Scientist: The target is a PAAR domain-containing protein from an unclassified Massilia: MPDRFYMTLGATTTAGGEVTSASSLTAIDGAAIALEGDTVSCPRCLSDGVIAPDGPRLDVAHEGRQYALDGDLCLCKCNPPPRLVAVQTRSGQRVEA

The starting design is a 63-residue minibinder: SNYVPMDKELLAKIRALGMVGTKWKDENGNDVILVYDKEKKEILTFSSEKEVQAYLDKLAASQ

Predicted starting complex, target first:
């Protein structure tokens, strides 16, 4: 079973934001999986942010960009940066210590 | 998206210091680099990887 789930287009953040771009070629239930550097809206600070990977993950990438996982950061003007929240629990990475 | 990969060695140094960083091009084609220091709770903005490296060197010298 996966320990961290893939983030997809339209999924939310802890600050009520949403993933607004998803640059991979893979979709889950019709929503593309987002990557490192994809964009996120943030209604709390009223700025857009970008996905910054944080925490353990498998060494897999799309064109050199890591896949976005739940718990990754939205680097916007909020401090602390919001964290991404997956909308699905079916697909992700098993990231054992 | 206008994502731009950072130098892998520089990114590894950032991560080893408990920080996260990302780089992209803005609408005018200028580099933008954000670095979040989780321990100090600081968000830093840089316009080049040389500025990032200088900042990391300054941190190392102050330890």
């Amino acid at each position: 079973m996966p320990d961290r789930f893939y983030m997809t287009l339209g999924a939310t953040t802890t600050a009520g934001g949403e993933v607004t771009s998803a640059s991979s070629l893979t979709a889950i239930d019709g929503a593309a999986i987002a990557l490192e550097g994809d964009t996120v809206s943030c209604p709390r600070c009223l700025s857009d942010g970008v996905i910054a990977p944080d925490g353990p993950r498998l060494d897999v990438a799309h064109e050199g960009r890591q896949y976005a996982l739940d718990g990754d950061l939205c680097l916007c003007k909020c401090n602390p940066p919001p964290r991404l929240v997956a909308v699905q629990t079916r697909s992700g990475q098993r990231v054992e210590a | 998206s206008n994502y731009v990969p950072m130098d892998k060695e520089l990114l590894a140094k950032i991560r080893a210091l408990g920080m996260v960083g990302t780089k992209w091009k803005d609408e005018n084609g200028n580099d933008v680099i954000l670095v979040y220091d989780k321990e100090k709770k600081e968000i830093l903005t840089f316009s080049s990887e040389k500025e990032v490296q200088a900042y990391l060197d300054k941190l190392a010298a102050s330890q």

Colleague: All structures and binding effects here are computed, not measured.

Scientist: Is the binder's Trp24Met variant an improvement or a regression over the starting design?

Colleague: A predicted regression. Trp24, on the binder's first strand, rests against target Val50. With methionine there is no reliable bound structure, so I can only infer that the flexible chain replaces the ring poorly. The starting design remains our reference.

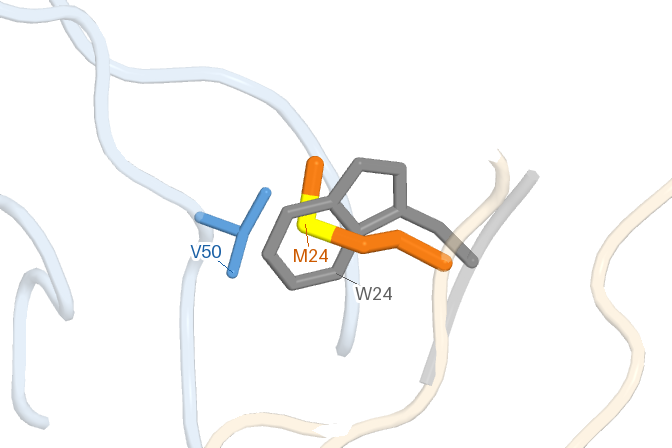
Trp24Met laid onto the earlier pose near target Val50, with the old side chain gray, the new one orange and the target blue. Throughout, dashed lines are the polar contacts of just the one model drawn; the discussion ignores those that don't recur across predictions.

Scientist: Up, down, or flat: binding after Tyr36Phe with Lys41Gly?

Colleague: Down, as modelled. Binder Tyr36, on the second strand, lies against target Leu73 and Pro81, while binder Lys41, on the third, makes a backbone hydrogen bond to target Asn79. The variant cannot be placed with confidence. The missing hydroxyl or a floppier backbone could each be responsible.

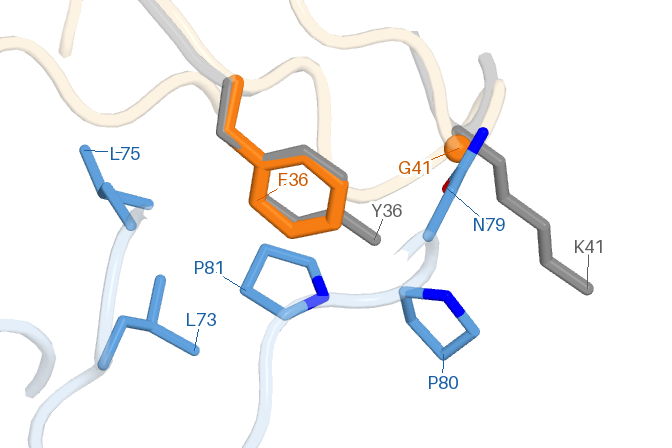
Tyr36Phe and Lys41Gly, with target Leu73, Leu75, Asn79, Pro80 and Pro81.

Scientist: Quick check on Thr22Val: gain, loss, or wash?

Colleague: A large predicted gain. Threonine on the binder's first strand touches target Val50. Valine keeps that contact and adds target Ala52, and binder Val20 now reaches target Leu75. Exchanging a hydroxyl for a methyl preserves the branched shape and probably suits this nonpolar patch better. This becomes the reference.

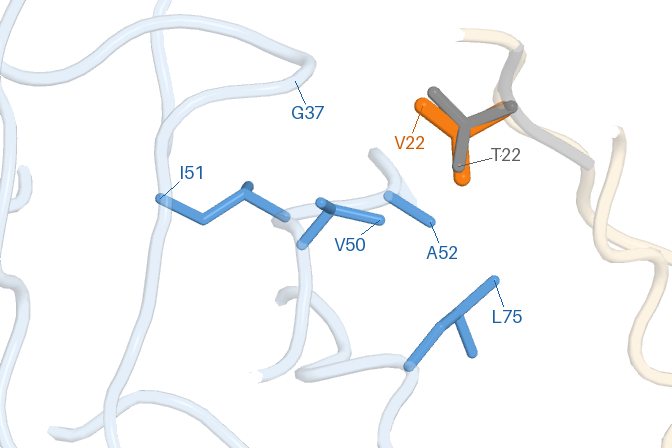
Thr22Val, with target Gly37, Val50, Ile51, Ala52 and Leu75.

Scientist: Is Ser1Gln with Lys38Ile likely to gain or lose affinity?

Colleague: It is predicted to lose affinity. Glutamine at the binder's tip settles against target Thr39 and Val50, which serine only grazes. But isoleucine in the binder's loop gives up the lysine's salt bridge to target Asp54, and binder Val22 slips off target Ala52. Losing the charge pair may outweigh the new packing, though neither mutation is isolated.

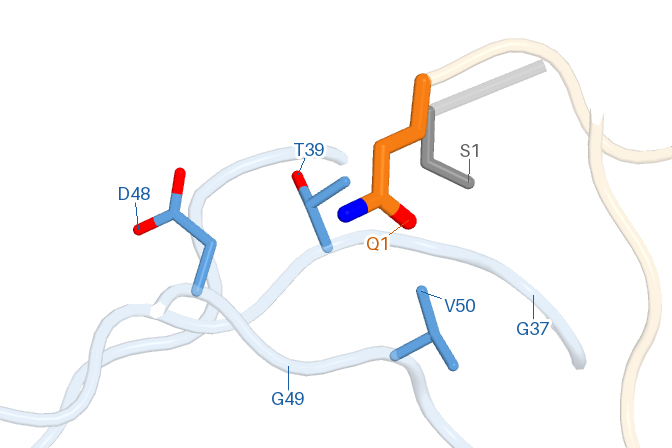
Ser1Gln, with target Gly37, Thr39, Asp48, Gly49 and Val50.

Scientist: Does the binder bind better with Lys41Glu?

Colleague: No, it is expected to bind about the same. The hydrogen bond to target Asn79 survives, and because it uses the backbone, reversing the side chain's charge plausibly matters little. The reference keeps lysine.

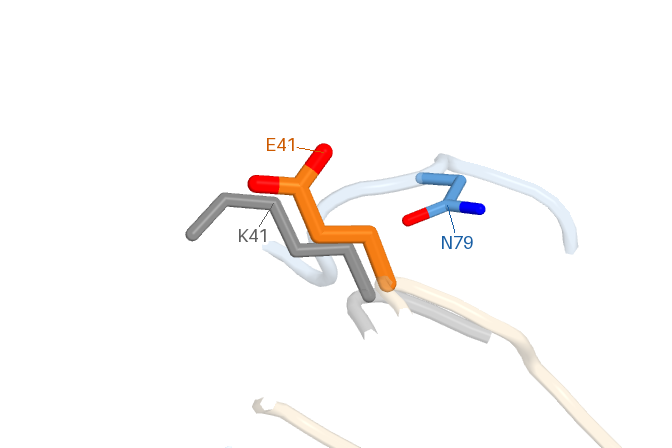
Lys41Glu beside target Asn79.

Scientist: Tell me whether Tyr36His affects binding.

Colleague: It seems to: predicted binding weakens greatly. Histidine still meets target Leu73 and Pro81, but binder Val20 loses target Ala52 and Leu73, and binder Tyr3 loses target Gly37. New contacts from binder Ser1 and Ile43 do not compensate. The smaller, more polar ring may unsettle the surrounding packing.

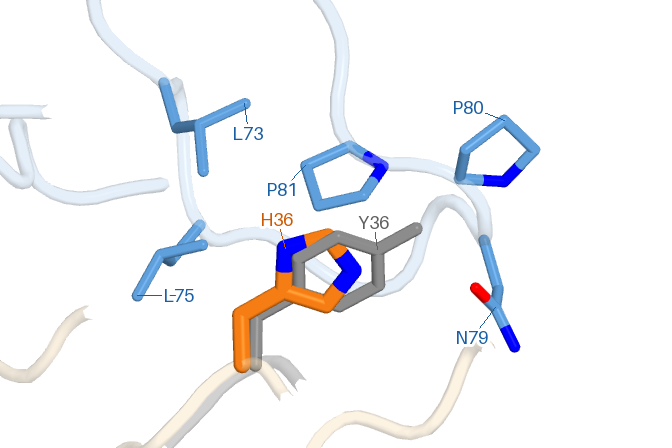
Tyr36His, with target Leu73, Leu75, Asn79, Pro80 and Pro81.

Scientist: Is Gly21Ala an improvement or a regression over the reference?

Colleague: Neither; it is computed to perform on par. This glycine on the binder's first strand has no lasting target contact, and the added methyl only brushes target Ala52, apparently too lightly to matter. The reference stands.

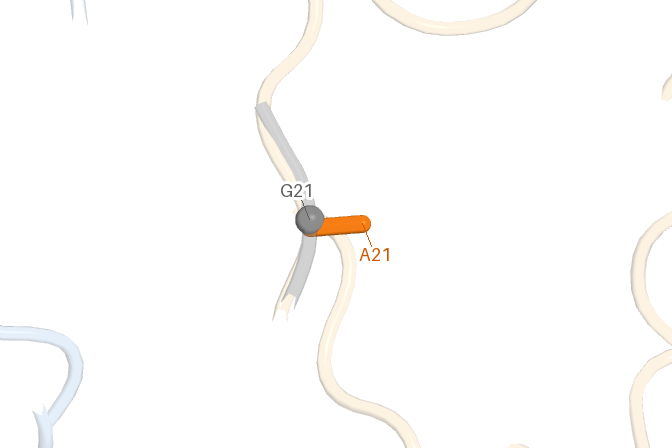
Gly21Ala, with no target residue near enough to draw.

Scientist: Up, down, or flat after Tyr3Phe with Tyr36Ser?

Colleague: Far down, in the prediction. In the reference, the binder's loop residue Tyr3 leans on target Glu36, Gly37 and Arg65, and binder Tyr36 covers target Leu73 and Pro81. One loses its hydroxyl and the other its ring. No dependable bound arrangement emerges, and I cannot divide the blame.

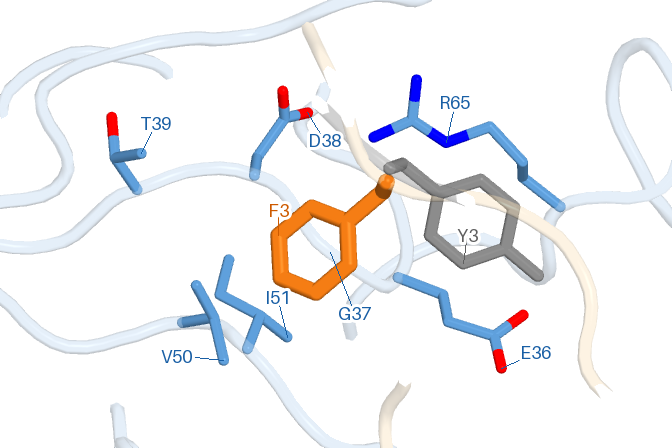
Tyr3Phe laid onto the earlier pose, with target residues including Glu36, Gly37 and Arg65.

Scientist: Trp24Leu together with Lys41Glu: gain, loss, or wash?

Colleague: A modelled gain. Leucine keeps the contact with target Val50, and glutamate keeps the backbone bond to target Asn79. Binder Ile43 picks up target Pro81, although binder Tyr3, Val20 and Val22 shed some packing. Since Lys41Glu alone is neutral on this same reference, leucine probably makes the difference. Its compact, branched shape may fit better than tryptophan or methionine. Both mutations enter the reference.

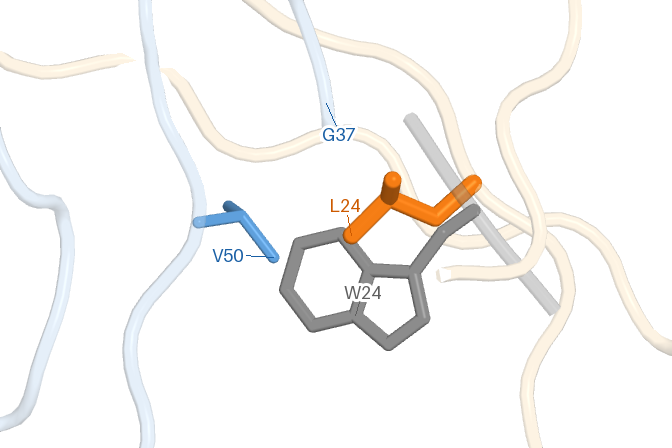
Trp24Leu, with target Gly37 and Val50.

Scientist: Assess whether Tyr36Arg is likely to gain or lose affinity.

Colleague: It is expected to lose affinity. Arginine retains target Pro81, trades target Leu73 for Leu75, and hydrogen-bonds to target Asn79. Binder Ser1 and Ile43 gain contacts too, so the contacts don't readily explain the loss. Perhaps a flexible, charged chain suits this largely nonpolar surface less than tyrosine does.

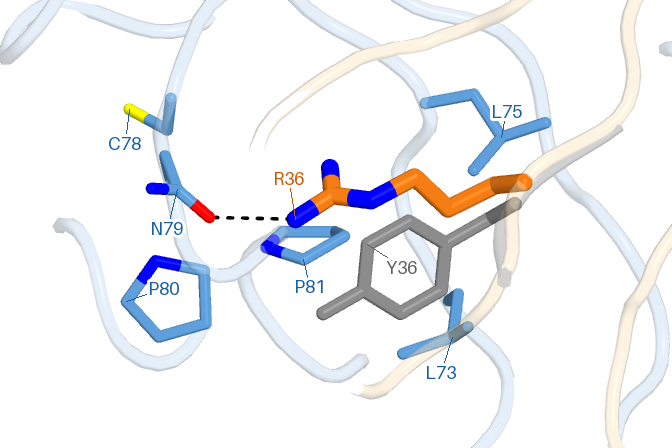
Tyr36Arg, with target residues including Leu73, Leu75, Asn79 and Pro81.

Scientist: Is binding better with Tyr3Ala and Leu24Gly?

Colleague: No, it is predicted to be worse. Alanine still touches target Arg65 but loses the tyrosine's packing and hydrogen bond with target Glu36. Glycine hardly reaches target Val50. Binder Pro5 gains target Gly64, yet both mutations strip away contact surface, and either could account for the decline.

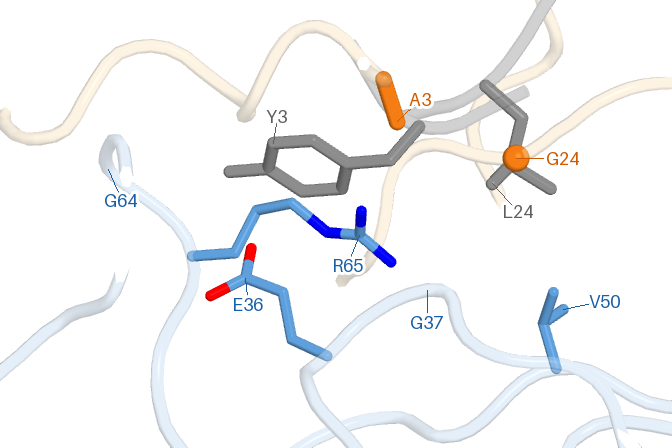
Tyr3Ala and Leu24Gly, with target Glu36, Gly37, Val50, Gly64 and Arg65.

Scientist: Does Tyr3Glu affect how the binder binds?

Colleague: It seems to: computed binding weakens sharply. Glutamate forms a salt bridge with target Arg65, but the ring's packing and the hydrogen bond to target Glu36 disappear. Elsewhere, binder Arg15 comes close to the like-charged target Arg57, and binder Ile43 leaves target Pro81. I infer that a charge pair cannot replace the ring, especially beside the target's acidic Glu36.

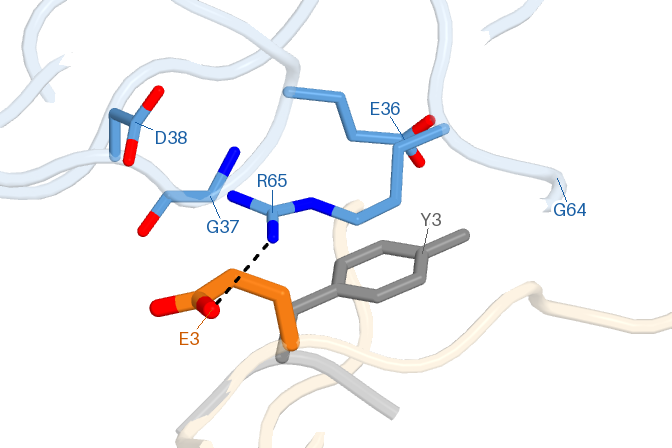
Tyr3Glu, with target Glu36, Gly37, Asp38, Gly64 and Arg65.

Scientist: Is Gly21Ala with Leu34Gln an improvement or a regression?

Colleague: A predicted improvement. Leu34, on the binder's second strand, sits against target Leu75, whereas glutamine only skims target Val50 and Leu75. Alanine grazes target Ala52. The gains appear elsewhere: binder Val20 regains target Leu75, and binder Tyr36 leaves target Leu73 to meet Pro80 and hydrogen-bond with Asn79, although binder Ile43 loses target Pro81. The pair may let its neighbours settle differently. Gly21Ala alone is neutral on an earlier reference, which does not settle its role here. Both are carried forward.

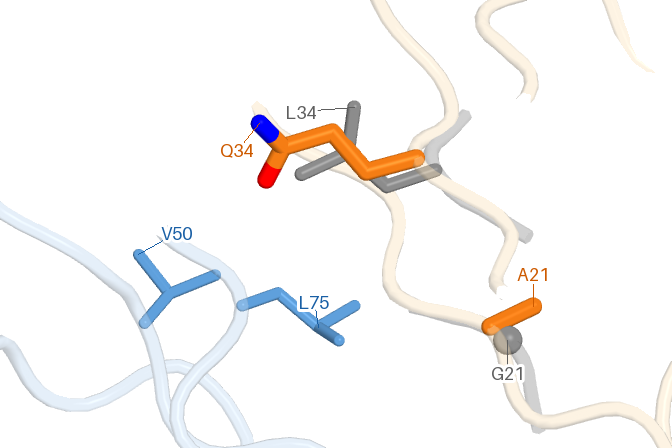
Leu34Gln and Gly21Ala, with target Val50 and Leu75.

Scientist: Up, down, or flat: binding after Glu42Asp?

Colleague: Flat, as modelled. Glutamate on the binder's third strand only just reaches target Asn79, and the shorter aspartate keeps the charge without any persistent contact. Little seems to be at stake, and the reference is unchanged.

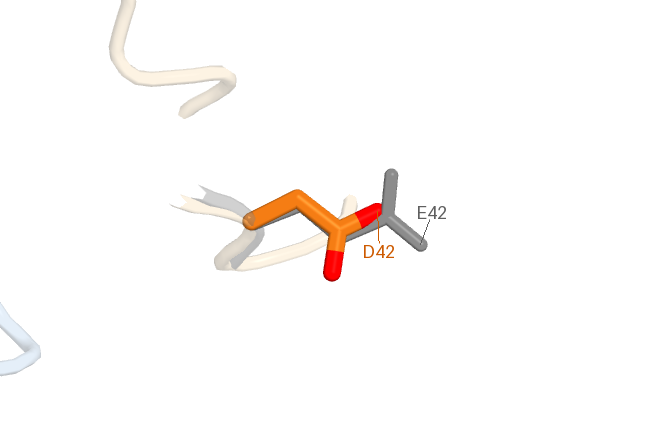
Glu42Asp, with no target residue near enough to draw.

Scientist: Quick check on Tyr3Leu with Val22Ile: gain, loss, or wash?

Colleague: A large predicted loss. Leucine still lies against target Glu36 and Arg65, and isoleucine engages target Val50 and Ala52. However, binder Val20 loses target Leu75, and binder Tyr36 loses its hydrogen bond to target Asn79. Extra bulk on the strand or the missing ring might shift the binder, but the two cannot be separated.

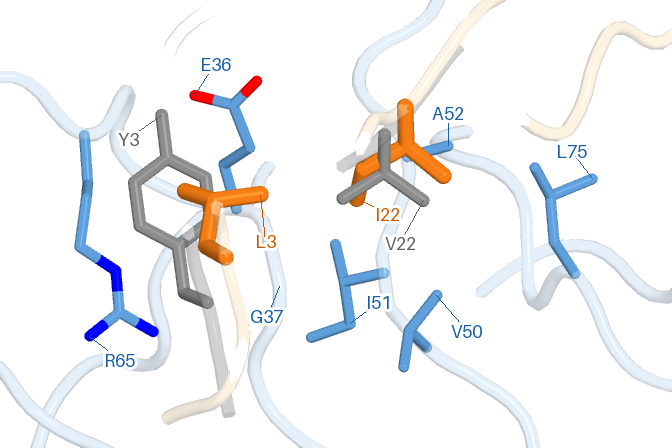
Val22Ile and Tyr3Leu, with target residues including Glu36, Val50, Ala52 and Arg65.

Scientist: Is Val22Thr likely to gain or lose affinity?

Colleague: It is expected to lose a great deal. Threonine actually sits against target Val50 and Leu75, which valine touches only lightly in this reference, but binder Tyr36 loses its hydrogen bond to target Asn79. Valine is thus favored in both directions of the swap, possibly because burying a hydroxyl against nonpolar side chains costs more than the contact returns.

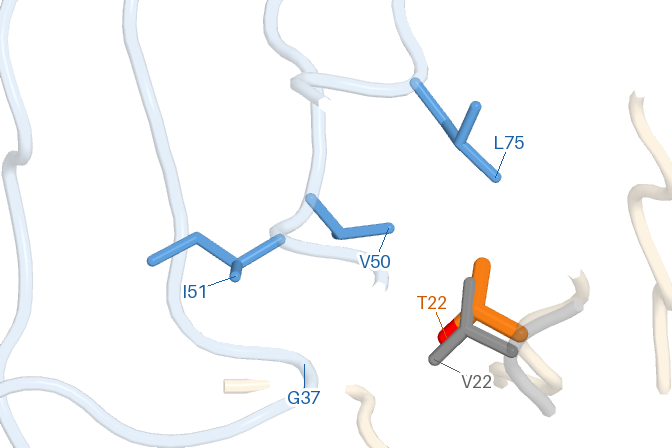
Val22Thr, with target Gly37, Val50, Ile51 and Leu75.

Scientist: Does the binder bind better with Arg15Gln and Tyr36Asp?

Colleague: No, far worse by prediction. Glutamine on the binder's helix loses the arginine's hydrogen bond to target Gln66. Aspartate abandons the tyrosine's partners, target Asn79, Pro80 and Pro81, and hydrogen-bonds to target Ser91 as the binder adopts a different pose. Either lost anchor could contribute to that move.

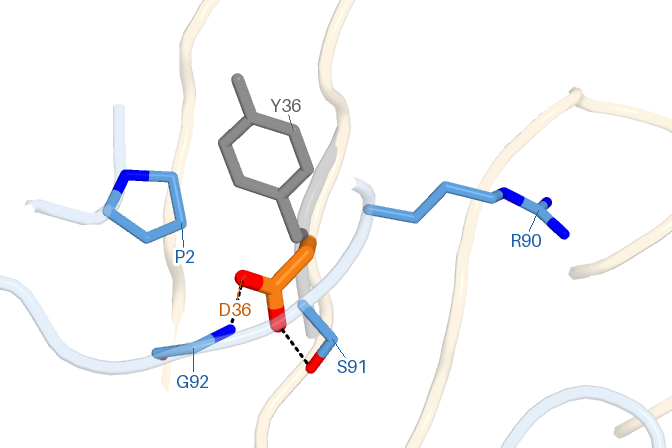
Tyr36Asp, with the old binder laid onto the new pose near target Pro2, Arg90, Ser91 and Gly92.

Scientist: Which design comes out best overall?

Colleague: The one carrying Gly21Ala, Thr22Val, Trp24Leu, Leu34Gln and Lys41Glu. It is predicted to bind far better than the start, with a confidently modelled interface. Its sequence is: SNYVPMDKELLAKIRALGMVAVKLKDENGNDVIQVYDKEKEEILTFSSEKEVQAYLDKLAASQ

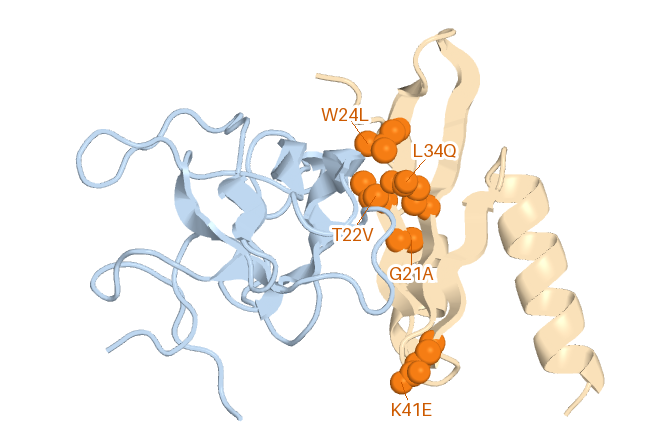
The final complex, with the target pale blue, the binder pale orange and side chains that differ from the start as orange spheres.

Scientist: What does this target want from a binder?

Colleague: The predictions favor compact nonpolar side chains facing the target's strand residues Val50, Ala52, Leu73 and Leu75. The binder supplies Val20, Val22 and Leu24, with the clearest evidence for Val22. They also favor tyrosine at binder position 3, against target Glu36 and Arg65, and at position 36, against target Asn79, Pro80 and Pro81. Every variant replacing either tyrosine fares worse.

Polar contacts complete the modelled interface: binder Lys38 with target Asp54, binder Arg15 with target Gln66, and binder Ser1 with target Arg65. These look worth keeping, though each is changed only alongside another mutation. Binder position 41 bonds through its backbone and accepts either charge, position 42 accepts either acid, and the binder's Ala21 and Gln34 are favored together despite little direct contact.

The predictions argue against threonine at binder position 22, methionine and perhaps glycine at 24, and a charged side chain in place of either tyrosine, even when it brings a new salt bridge or hydrogen bond.